Q: The target is a Nudix hydrolase domain-containing protein from Cystobacterineae: MKRWVDALARTGYRGAYTLARLYWLVRHPRTEGVFVGVWHAGRVLLLQNSYKHQLSMPGGGMDGGESPEQAGARELHEEVGLRVEASTLRPVFETVGTSENKDDHVRFLELDVDHEPTLTIDDREVTWAAFIDLDTALRLPVSPLVRAYLEHARSRR

The starting design is an 84-residue minibinder: MLVFEFSDDPNGPSDFPYSQRLRRLDDAGGHQQLMDALVKLLARQDSAADLIEQVLQAEDEEEIEAALLSYAARYPNVRVIVER

This is the structural model for those sequences.
């Protein structure tokens, strides 16, 4: 029941992610998403999901009736244990899907914190999280959406 | 068990001031420690970006270990020891 059970759990997450994505495409053909750039002293919070091969930022889909700020605050708590008021999240960047990506509308929110927060991650969903300086973050294998955000942030910060 | 260590001396030094003993990589704690070490290395040498990508793309622990060993074979300031 040792390492094989742990490997099956990780494989199960990848299978469940695929199935959940198919379910969303059938039931909710248009998906709205949010990412949150959390900044401390020139460093941005990056994370790795257990079911993805590229680094990302806190975020996820918007539930029905949520504002982007409410979804961002919820995802921060769920993924990294960070509790913030939705009103502290600032919208700074967004993208809208084309015909080949018409089911994606992604908003980027920002939060600046005075002290590096203590993070709580669920090893089954998030396998790594850390605050990374912007120059190093741009050299990491981040997703294309996160890269676009980081380039946008570099021009402003 | 895996030992990942490196030095700022590019010519294969006798000591490695940055050293971590990593649990098996099918354990989330070991993966977190590995990623932290790789990011520290990236701050010192750009070629670590390719290693990080290989680690993230790996399908299993064996592929991760192979990527680490291959990198260490090319960069004398990095040492990787796989223990059983």
């Amino acid at each position: 029941m040792k390492r094989w059970v742990d490997a099956l759990a990780r494989t199960g997450y990848r299978g469940a992610y695929t199935l959940a994505r198919l379910y969303w495409l059938v039931r909710h053909p248009r998906t709205e998403g949010v990412f949150v750039g959390v900044w401390h002293a020139g460093r941005v919070l990056l994370l790795q999901n257990s079911y993805k091969h590229q680094l990302s930022m806190p975020g996820g889909g918007m539930d029905g009736g949520e504002s982007p700020e409410q979804a961002g605050a919820r995802e921060l708590h769920e993924e990294v244990g960070l509790r913030v008021e939705a009103s502290t999240l600032r919208p700074v960047f967004e993208t809208v899907g084309t015909s080949e990506n018409k089911d994606d509308h992604v908003r980027f929110l920002e939060l600046d914190v005075d002290h590096e927060p203590t993070l709580t991650i669920d090893d089954r969903e998030v396998t790594w999280a850390a605050f990374i300086d912007l120059d190093t973050a741009l050299r990491l294998p981040v997703s294309p959406l996160v890269r676009a955000y980081l380039e946008h942030a570099r021009s402003r910060r | 068990m895996l030992v990942f260590e490196f030095s700022d001396d590019p010519n294969g030094p006798s000591d490695f001031p940055y050293s971590q003993r990593l649990r098996r990589l099918d354990d989330a704690g070991g993966h977190q420690q590995l990623m932290d070490a790789l990011v520290k290395l990236l701050a010192r040498q750009d070629s670590a970006a390719d290693l990080i990508e290989q680690v993230l793309q790996a399908e299993d622990e064996e592929e991760i270990e192979a990527a680490l060993l291959s990198y260490a074979a090319r960069y004398p300031n990095v040492r990787v020891i796989v223990e059983r």

Where do they meet?

A: Binder helix 1 lies across target strand residues Gln48, Thr127 and Trp128. Helix 2 meets target Arg139 and the loops bearing His53, Leu55, Leu140 and Pro141. All structures here are predicted, and every outcome is inferred from them rather than measured.

Q: What happens when the binder takes Asp26 to Gln, His31 to Arg and Asp36 to Trp?

A: A large predicted loss. The original residues make a salt bridge to target Arg3 and hydrogen bonds to target Gln48 and Trp128, respectively. The mutant cannot be placed reliably, so disruption of those links is only an inference.

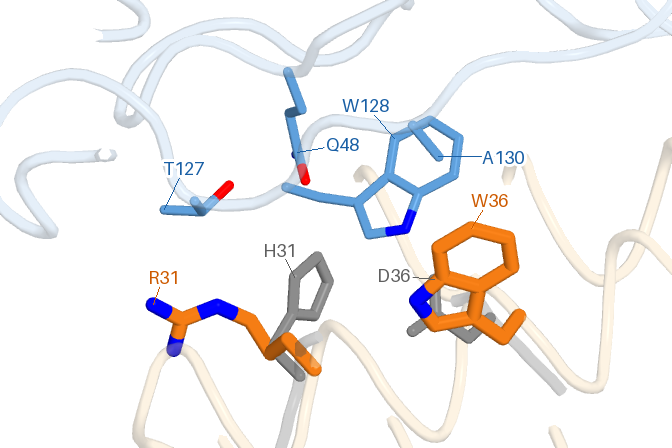
His31 to Arg and Asp36 to Trp near target Gln48 and Trp128, with old side chains gray, new ones orange and target residues blue. Dashes in these pictures mark polar contacts in a single prediction; the description keeps to bonds found in a majority of the models.

Q: And Ile52 to Val with Leu56 to Tyr, in helix 2?

A: The pair is computed to be strongly unfavorable. Ile52 originally rests against target Leu140 and Pro141, and Leu56 among target Gln48, His53, Leu55 and Pro141. Tyrosine may fit poorly there, but no dependable complex emerges.

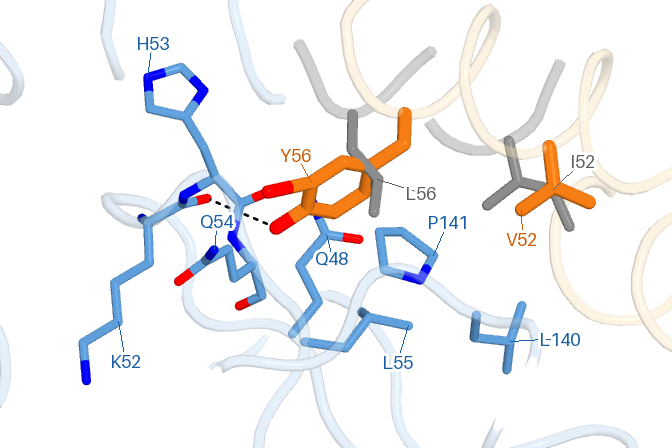
Leu56 to Tyr and Ile52 to Val near target His53, Leu55, Leu140 and Pro141.

Q: What about His31 to Asn and Leu42 to Gln, in helix 1?

A: This mutant underperforms in silico. Asn31 hydrogen-bonds to target Gln48 and Thr127 but lacks the ring's packing. Gln42 loses a backbone hydrogen bond to target Arg139 and puts a polar amide against nonpolar target Leu140. Either could outweigh the added bonds.

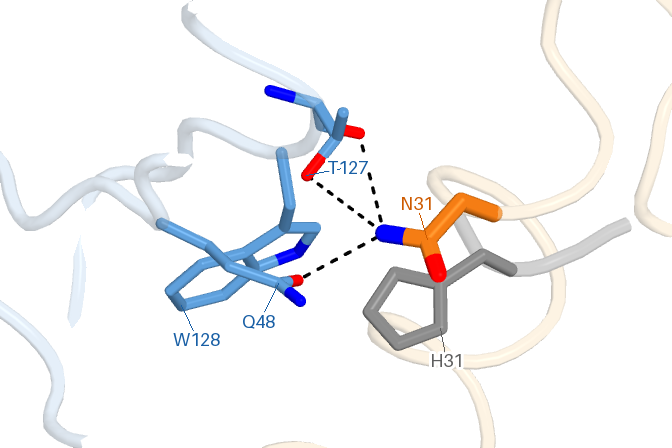
His31 to Asn beside target Gln48, Thr127 and Trp128.

Q: Leu42 to Val with Gln57 to Arg?

A: These are expected to enhance affinity, and the mutant becomes the incumbent, the design to build on. Val42 stays against target Leu140, while Arg57 adds a hydrogen bond to target His53. Binder Val39 now reaches target Ile132 and Leu140, perhaps because a smaller neighbor lets the helix settle. Neither mutation is isolated.

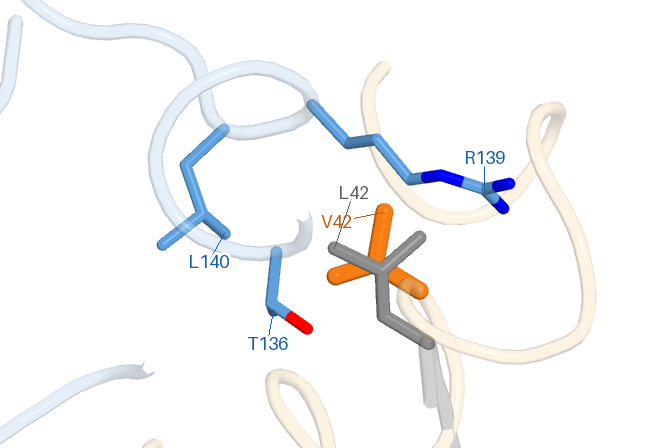
Leu42 to Val beside target Thr136, Arg139 and Leu140.

Q: From there, Val42 to Gln and Leu56 to Phe?

A: Predicted affinity falls sharply. Val42's contact with target Leu140 and Leu56's fit along the target His53 loop are both at stake, but the mutant's placement is too uncertain to show which suffers.

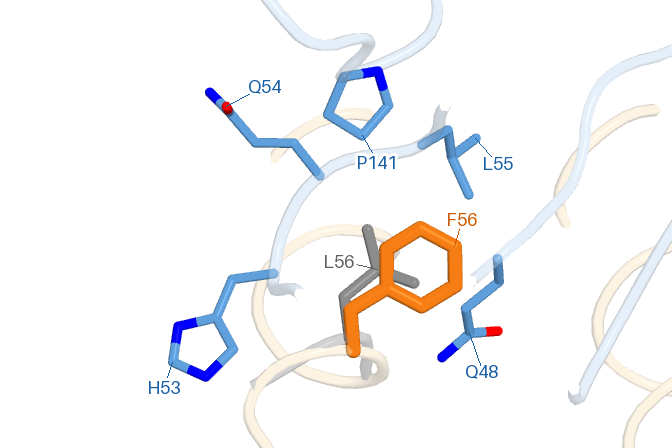
Leu56 to Phe, laid onto the earlier pose, near target Gln48, His53 and Leu55.

Q: How do Asp36 to Met, Val42 to Glu and Glu53 to Ile fare?

A: They underperform badly in silico, with no trustworthy binding geometry. Methionine cannot replicate aspartate's hydrogen bond to target Trp128, and glutamate brings charge where valine meets target Leu140; either may matter. Glu53 only grazes target Pro141 in the incumbent.

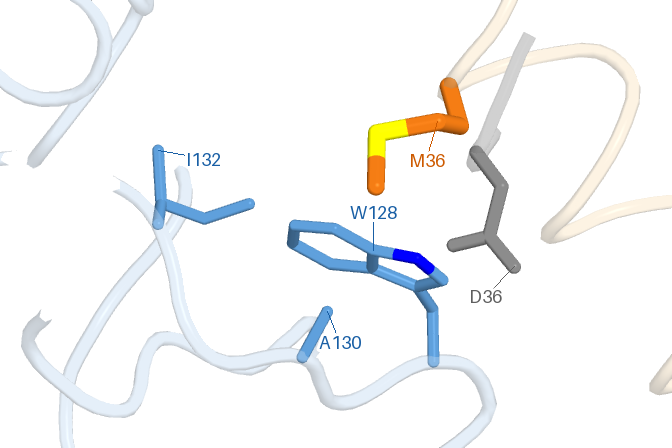
Asp36 to Met, laid onto the earlier pose, near target Trp128, Ala130 and Ile132.

Q: Ala28 to Pro, Gln32 to Arg and Ile52 to Val?

A: A predicted gain, and all three carry forward. Pro28 leans on target Asp123, where the incumbent's alanine has no stable contact. Arg32 trades glutamine's contacts with target Trp128 and Ala129 for a salt bridge to the same aspartate. Val52 touches target Leu140 as well as Pro141. Charge pairing and closer nonpolar fit may both contribute.

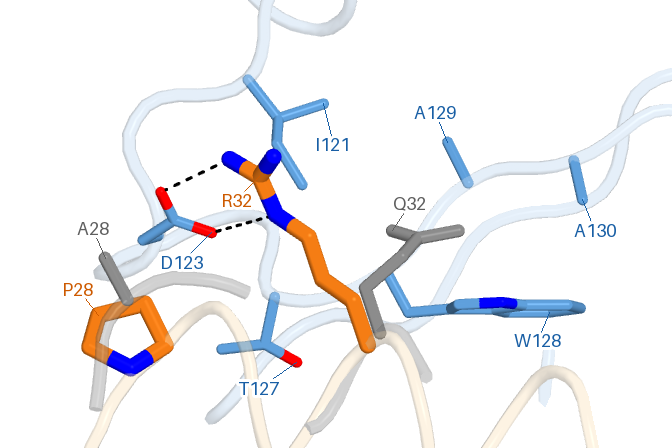
Gln32 to Arg and Ala28 to Pro near target Asp123, Trp128 and Ala129.

Q: What of Arg32 to Ser, Val42 to Phe and Leu56 to Gly?

A: They are expected to reduce affinity greatly. The model settles on no clear arrangement, but serine cannot keep the salt bridge to target Asp123, glycine has no side chain for the target His53 loop, and phenylalanine may crowd target Leu140.

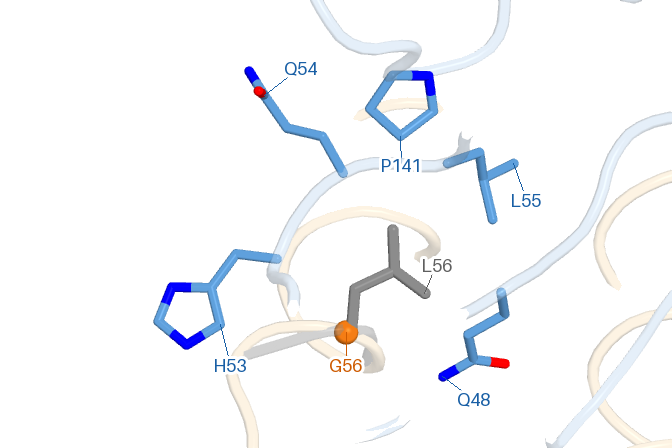
Leu56 to Gly, laid onto the earlier pose, near target Gln48, His53 and Leu55.

Q: Arg32 to Glu, Asp46 to Ser and Val52 to Thr?

A: The set is computed to be unfavorable. Positions 32 and 46 lose their salt bridges to target Asp123 and Arg139, and binder Pro28 also leaves that aspartate. Thr52, shaped like valine but polar, keeps target Pro141 and loses Leu140.

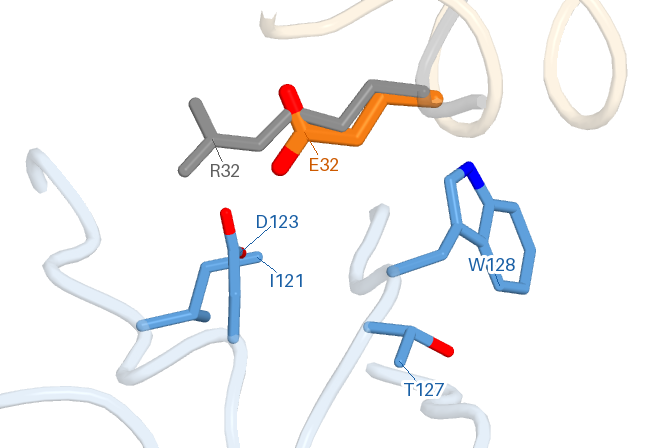
Arg32 to Glu near target Asp123 and Trp128.

Q: And Val42 to Glu, Ala43 to His and Asp46 to Gln?

A: The predicted loss is large. The salt bridge to target Arg139 moves from Asp46 to Glu42, and His43 hydrogen-bonds to target Asp133 and Thr136. However, binder positions 39 and 42 both lose target Leu140, suggesting that polar links do not replace this hydrophobic contact.

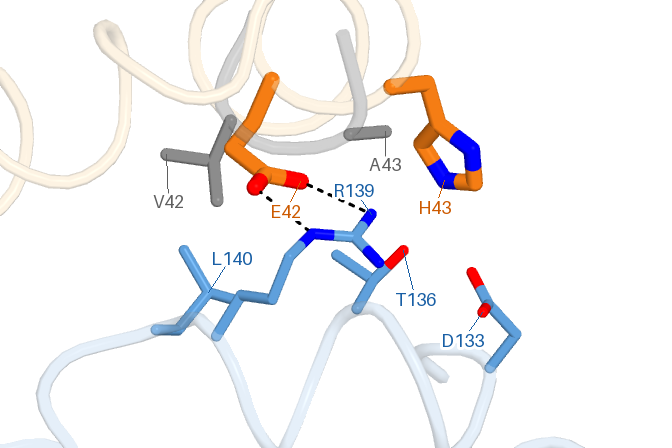
Val42 to Glu and Ala43 to His near target Asp133, Thr136, Arg139 and Leu140.

Q: Glu53 to Lys, Leu56 to Ser and Arg57 to Phe?

A: In silico, this mutant falls far behind the incumbent. Lys53 and Phe57 still touch target Pro141 and His53. Ser56 hydrogen-bonds to target Gln48 but gives up leucine's broad contact with the target loop, a plausible cost.

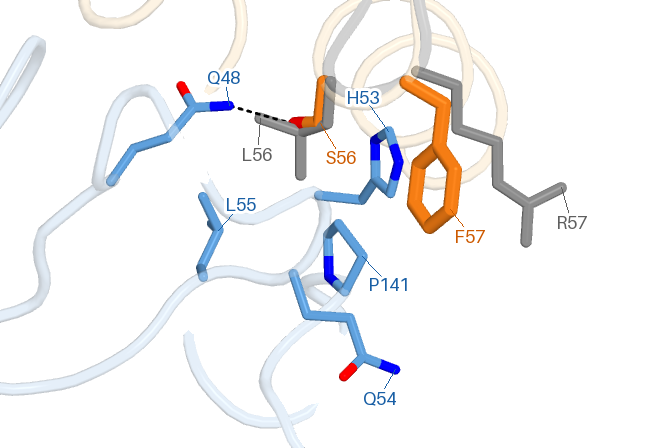
Leu56 to Ser and Arg57 to Phe near target Gln48 and His53, with the old binder laid onto the new pose.

Q: How about His31 to Ser, Arg32 to Glu and Leu56 to Arg?

A: Affinity is expected to drop steeply. Arg56 hydrogen-bonds to target Gln48 and the backbone of target Asn49, Lys52 and His53. Yet Ser31 scarcely reaches target Gln48, and binder positions 28 and 32 lose target Asp123. The new bonds apparently cannot compensate.

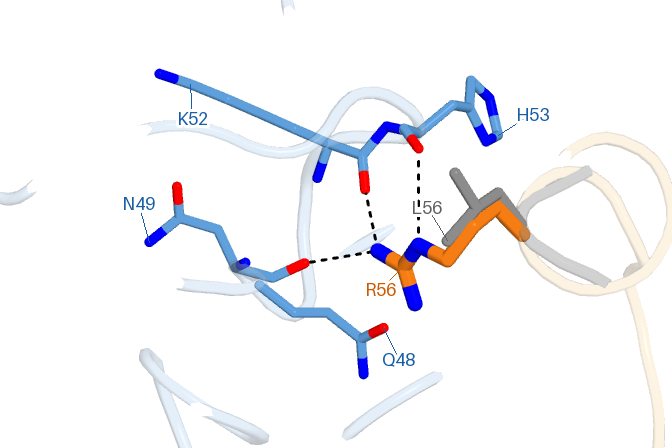
Leu56 to Arg near target Gln48, Asn49, Lys52 and His53, with the old binder laid onto the new pose.

Q: Ala49 to Glu, Glu53 to Gln and Leu56 to Phe?

A: A predicted loss. Glu49 meets target Arg139, and Phe56 extends to target Pro141 as Gln53 recedes from it. Binder Val52 loses target Leu140, and binder Arg57 loses its packing against target His53, so the larger ring may gain contact at its neighbors' expense.

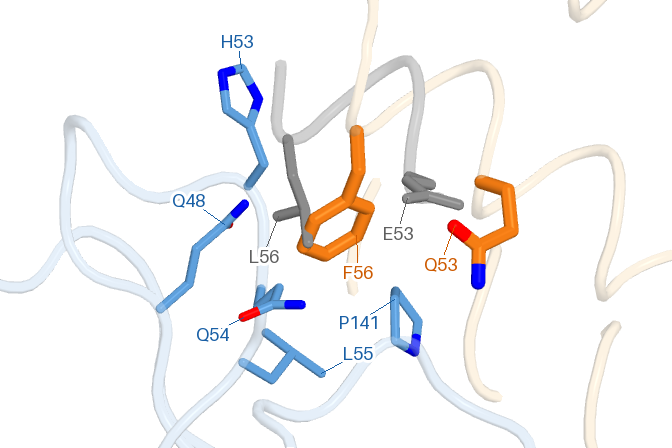
Leu56 to Phe and Glu53 to Gln near target His53, Leu55 and Pro141.

Q: Met35 to Val with Glu53 to Gln?

A: This is computed to be highly unfavorable. Both positions keep their partners, target Trp128 and Pro141, but binder His31 loses target Thr127 and binder Val39 loses target Ile132. Short, branched valine may seat helix 1 differently, though the contacts hardly explain so large a drop.

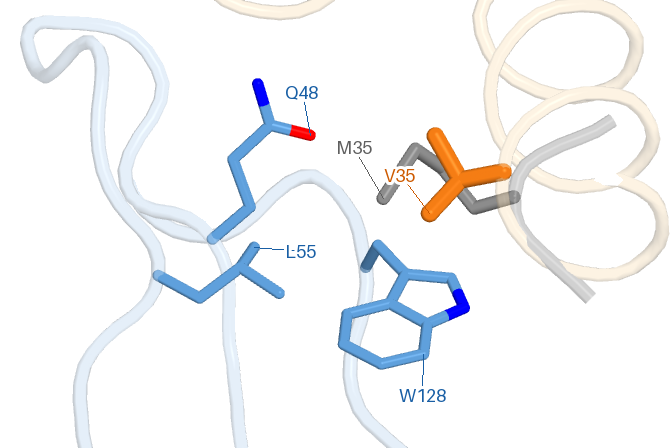
Met35 to Val near target Gln48, Leu55 and Trp128.

Q: Val39 to Ala and Arg57 to Lys?

A: Predicted affinity is essentially unchanged, and the incumbent stays. Lys57 preserves the positive charge and contact with target His53. Ala39 only brushes target Trp128, Ile132 and Thr136; the contacts leave unexplained why losing valine's packing is tolerated.

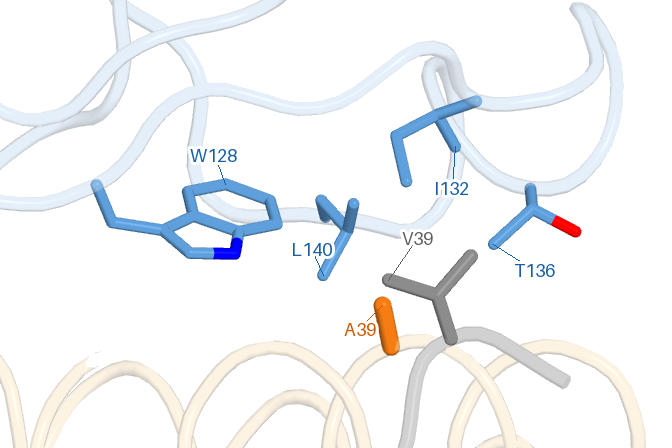
Val39 to Ala near target Trp128, Ile132, Thr136 and Leu140.

Q: What about His31 to Thr, Ala43 to His and Arg57 to Ser?

A: The mutant underperforms heavily in silico. His43 hydrogen-bonds to target Thr136 and Ser57 still touches target His53, but Thr31 has no lasting contact. Losing histidine's hold on target Gln48 and Thr127 probably contributes.

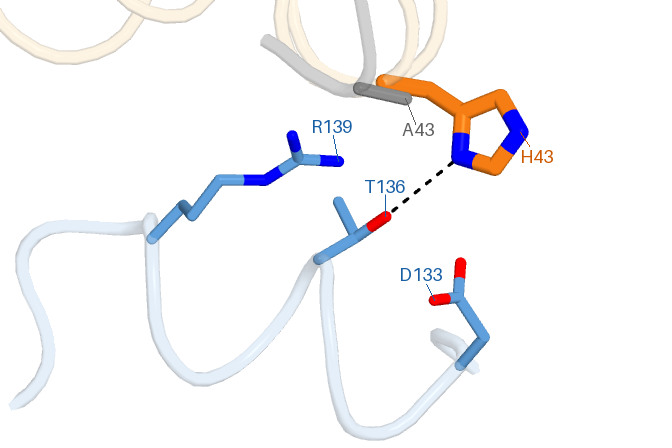
Ala43 to His near target Asp133, Thr136 and Arg139.

Q: Asn11 to Asp, Asp36 to Asn and Ala37 to Met?

A: These are computed to be favorable, giving a new incumbent. Asn36 keeps the hydrogen bond to target Trp128 without the charge. Loop position 11 and helix position 37 make no persistent target contact before or after, so the contacts do not explain the gain.

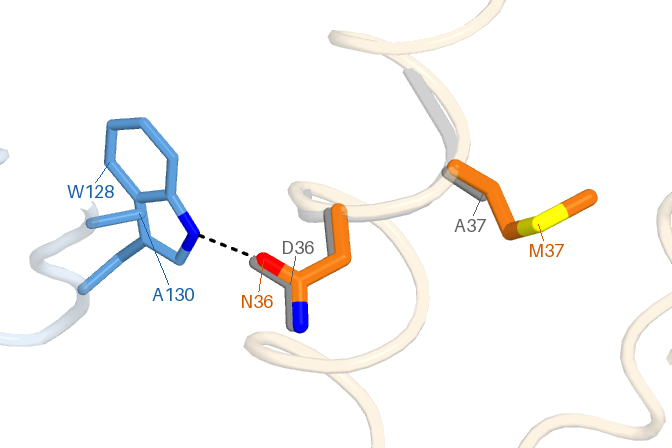
Asp36 to Asn and Ala37 to Met near target Trp128 and Ala130, with the old binder laid onto the new pose.

Q: Which design is best overall?

A: That incumbent, which far outperforms the start in silico: MLVFEFSDDPDGPSDFPYSQRLRRLDDPGGHRQLMNMLVKLVARQDSAADLVEQVLRAEDEEEIEAALLSYAARYPNVRVIVER

It carries Asp11, Pro28, Arg32, Asn36, Met37, Val42, Val52 and Arg57. Its confidently predicted interface also includes salt bridges from binder Asp26 and Glu61 to target Arg3, and from binder Glu59 to target Arg14.

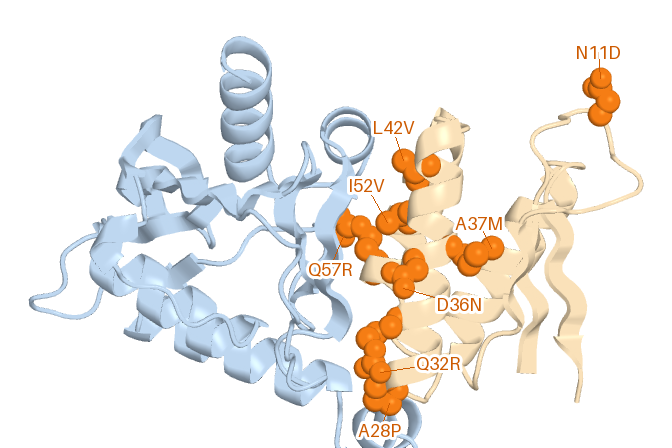
The final complex, with the target pale blue, the binder pale orange and side chains that differ from the start as orange spheres.

Q: So what does this target want from a binder?

A: Since the mutations come in groups, each preference is an inference. The predictions favor aliphatic side chains at the center: Met35 against target Trp128, valines at 42 and 52 against target Leu140, and Leu56 along the target His53 loop. Around them, they favor matched polar partners: His31 for target Gln48, Asn36 for target Trp128, Asp46 for target Arg139, and Arg32, with Pro28 nearby, for target Asp123. Position 57 accepts arginine or lysine beside target His53, and position 39 tolerates alanine alongside that lysine.

They disfavor replacing His31, removing the positive charge at 32, putting polar or aromatic residues at 42 or histidine at 43, and exchanging Leu56 for anything tiny, polar or aromatic. Above all, the predictions favor preserving close packing over trading it for extra hydrogen bonds.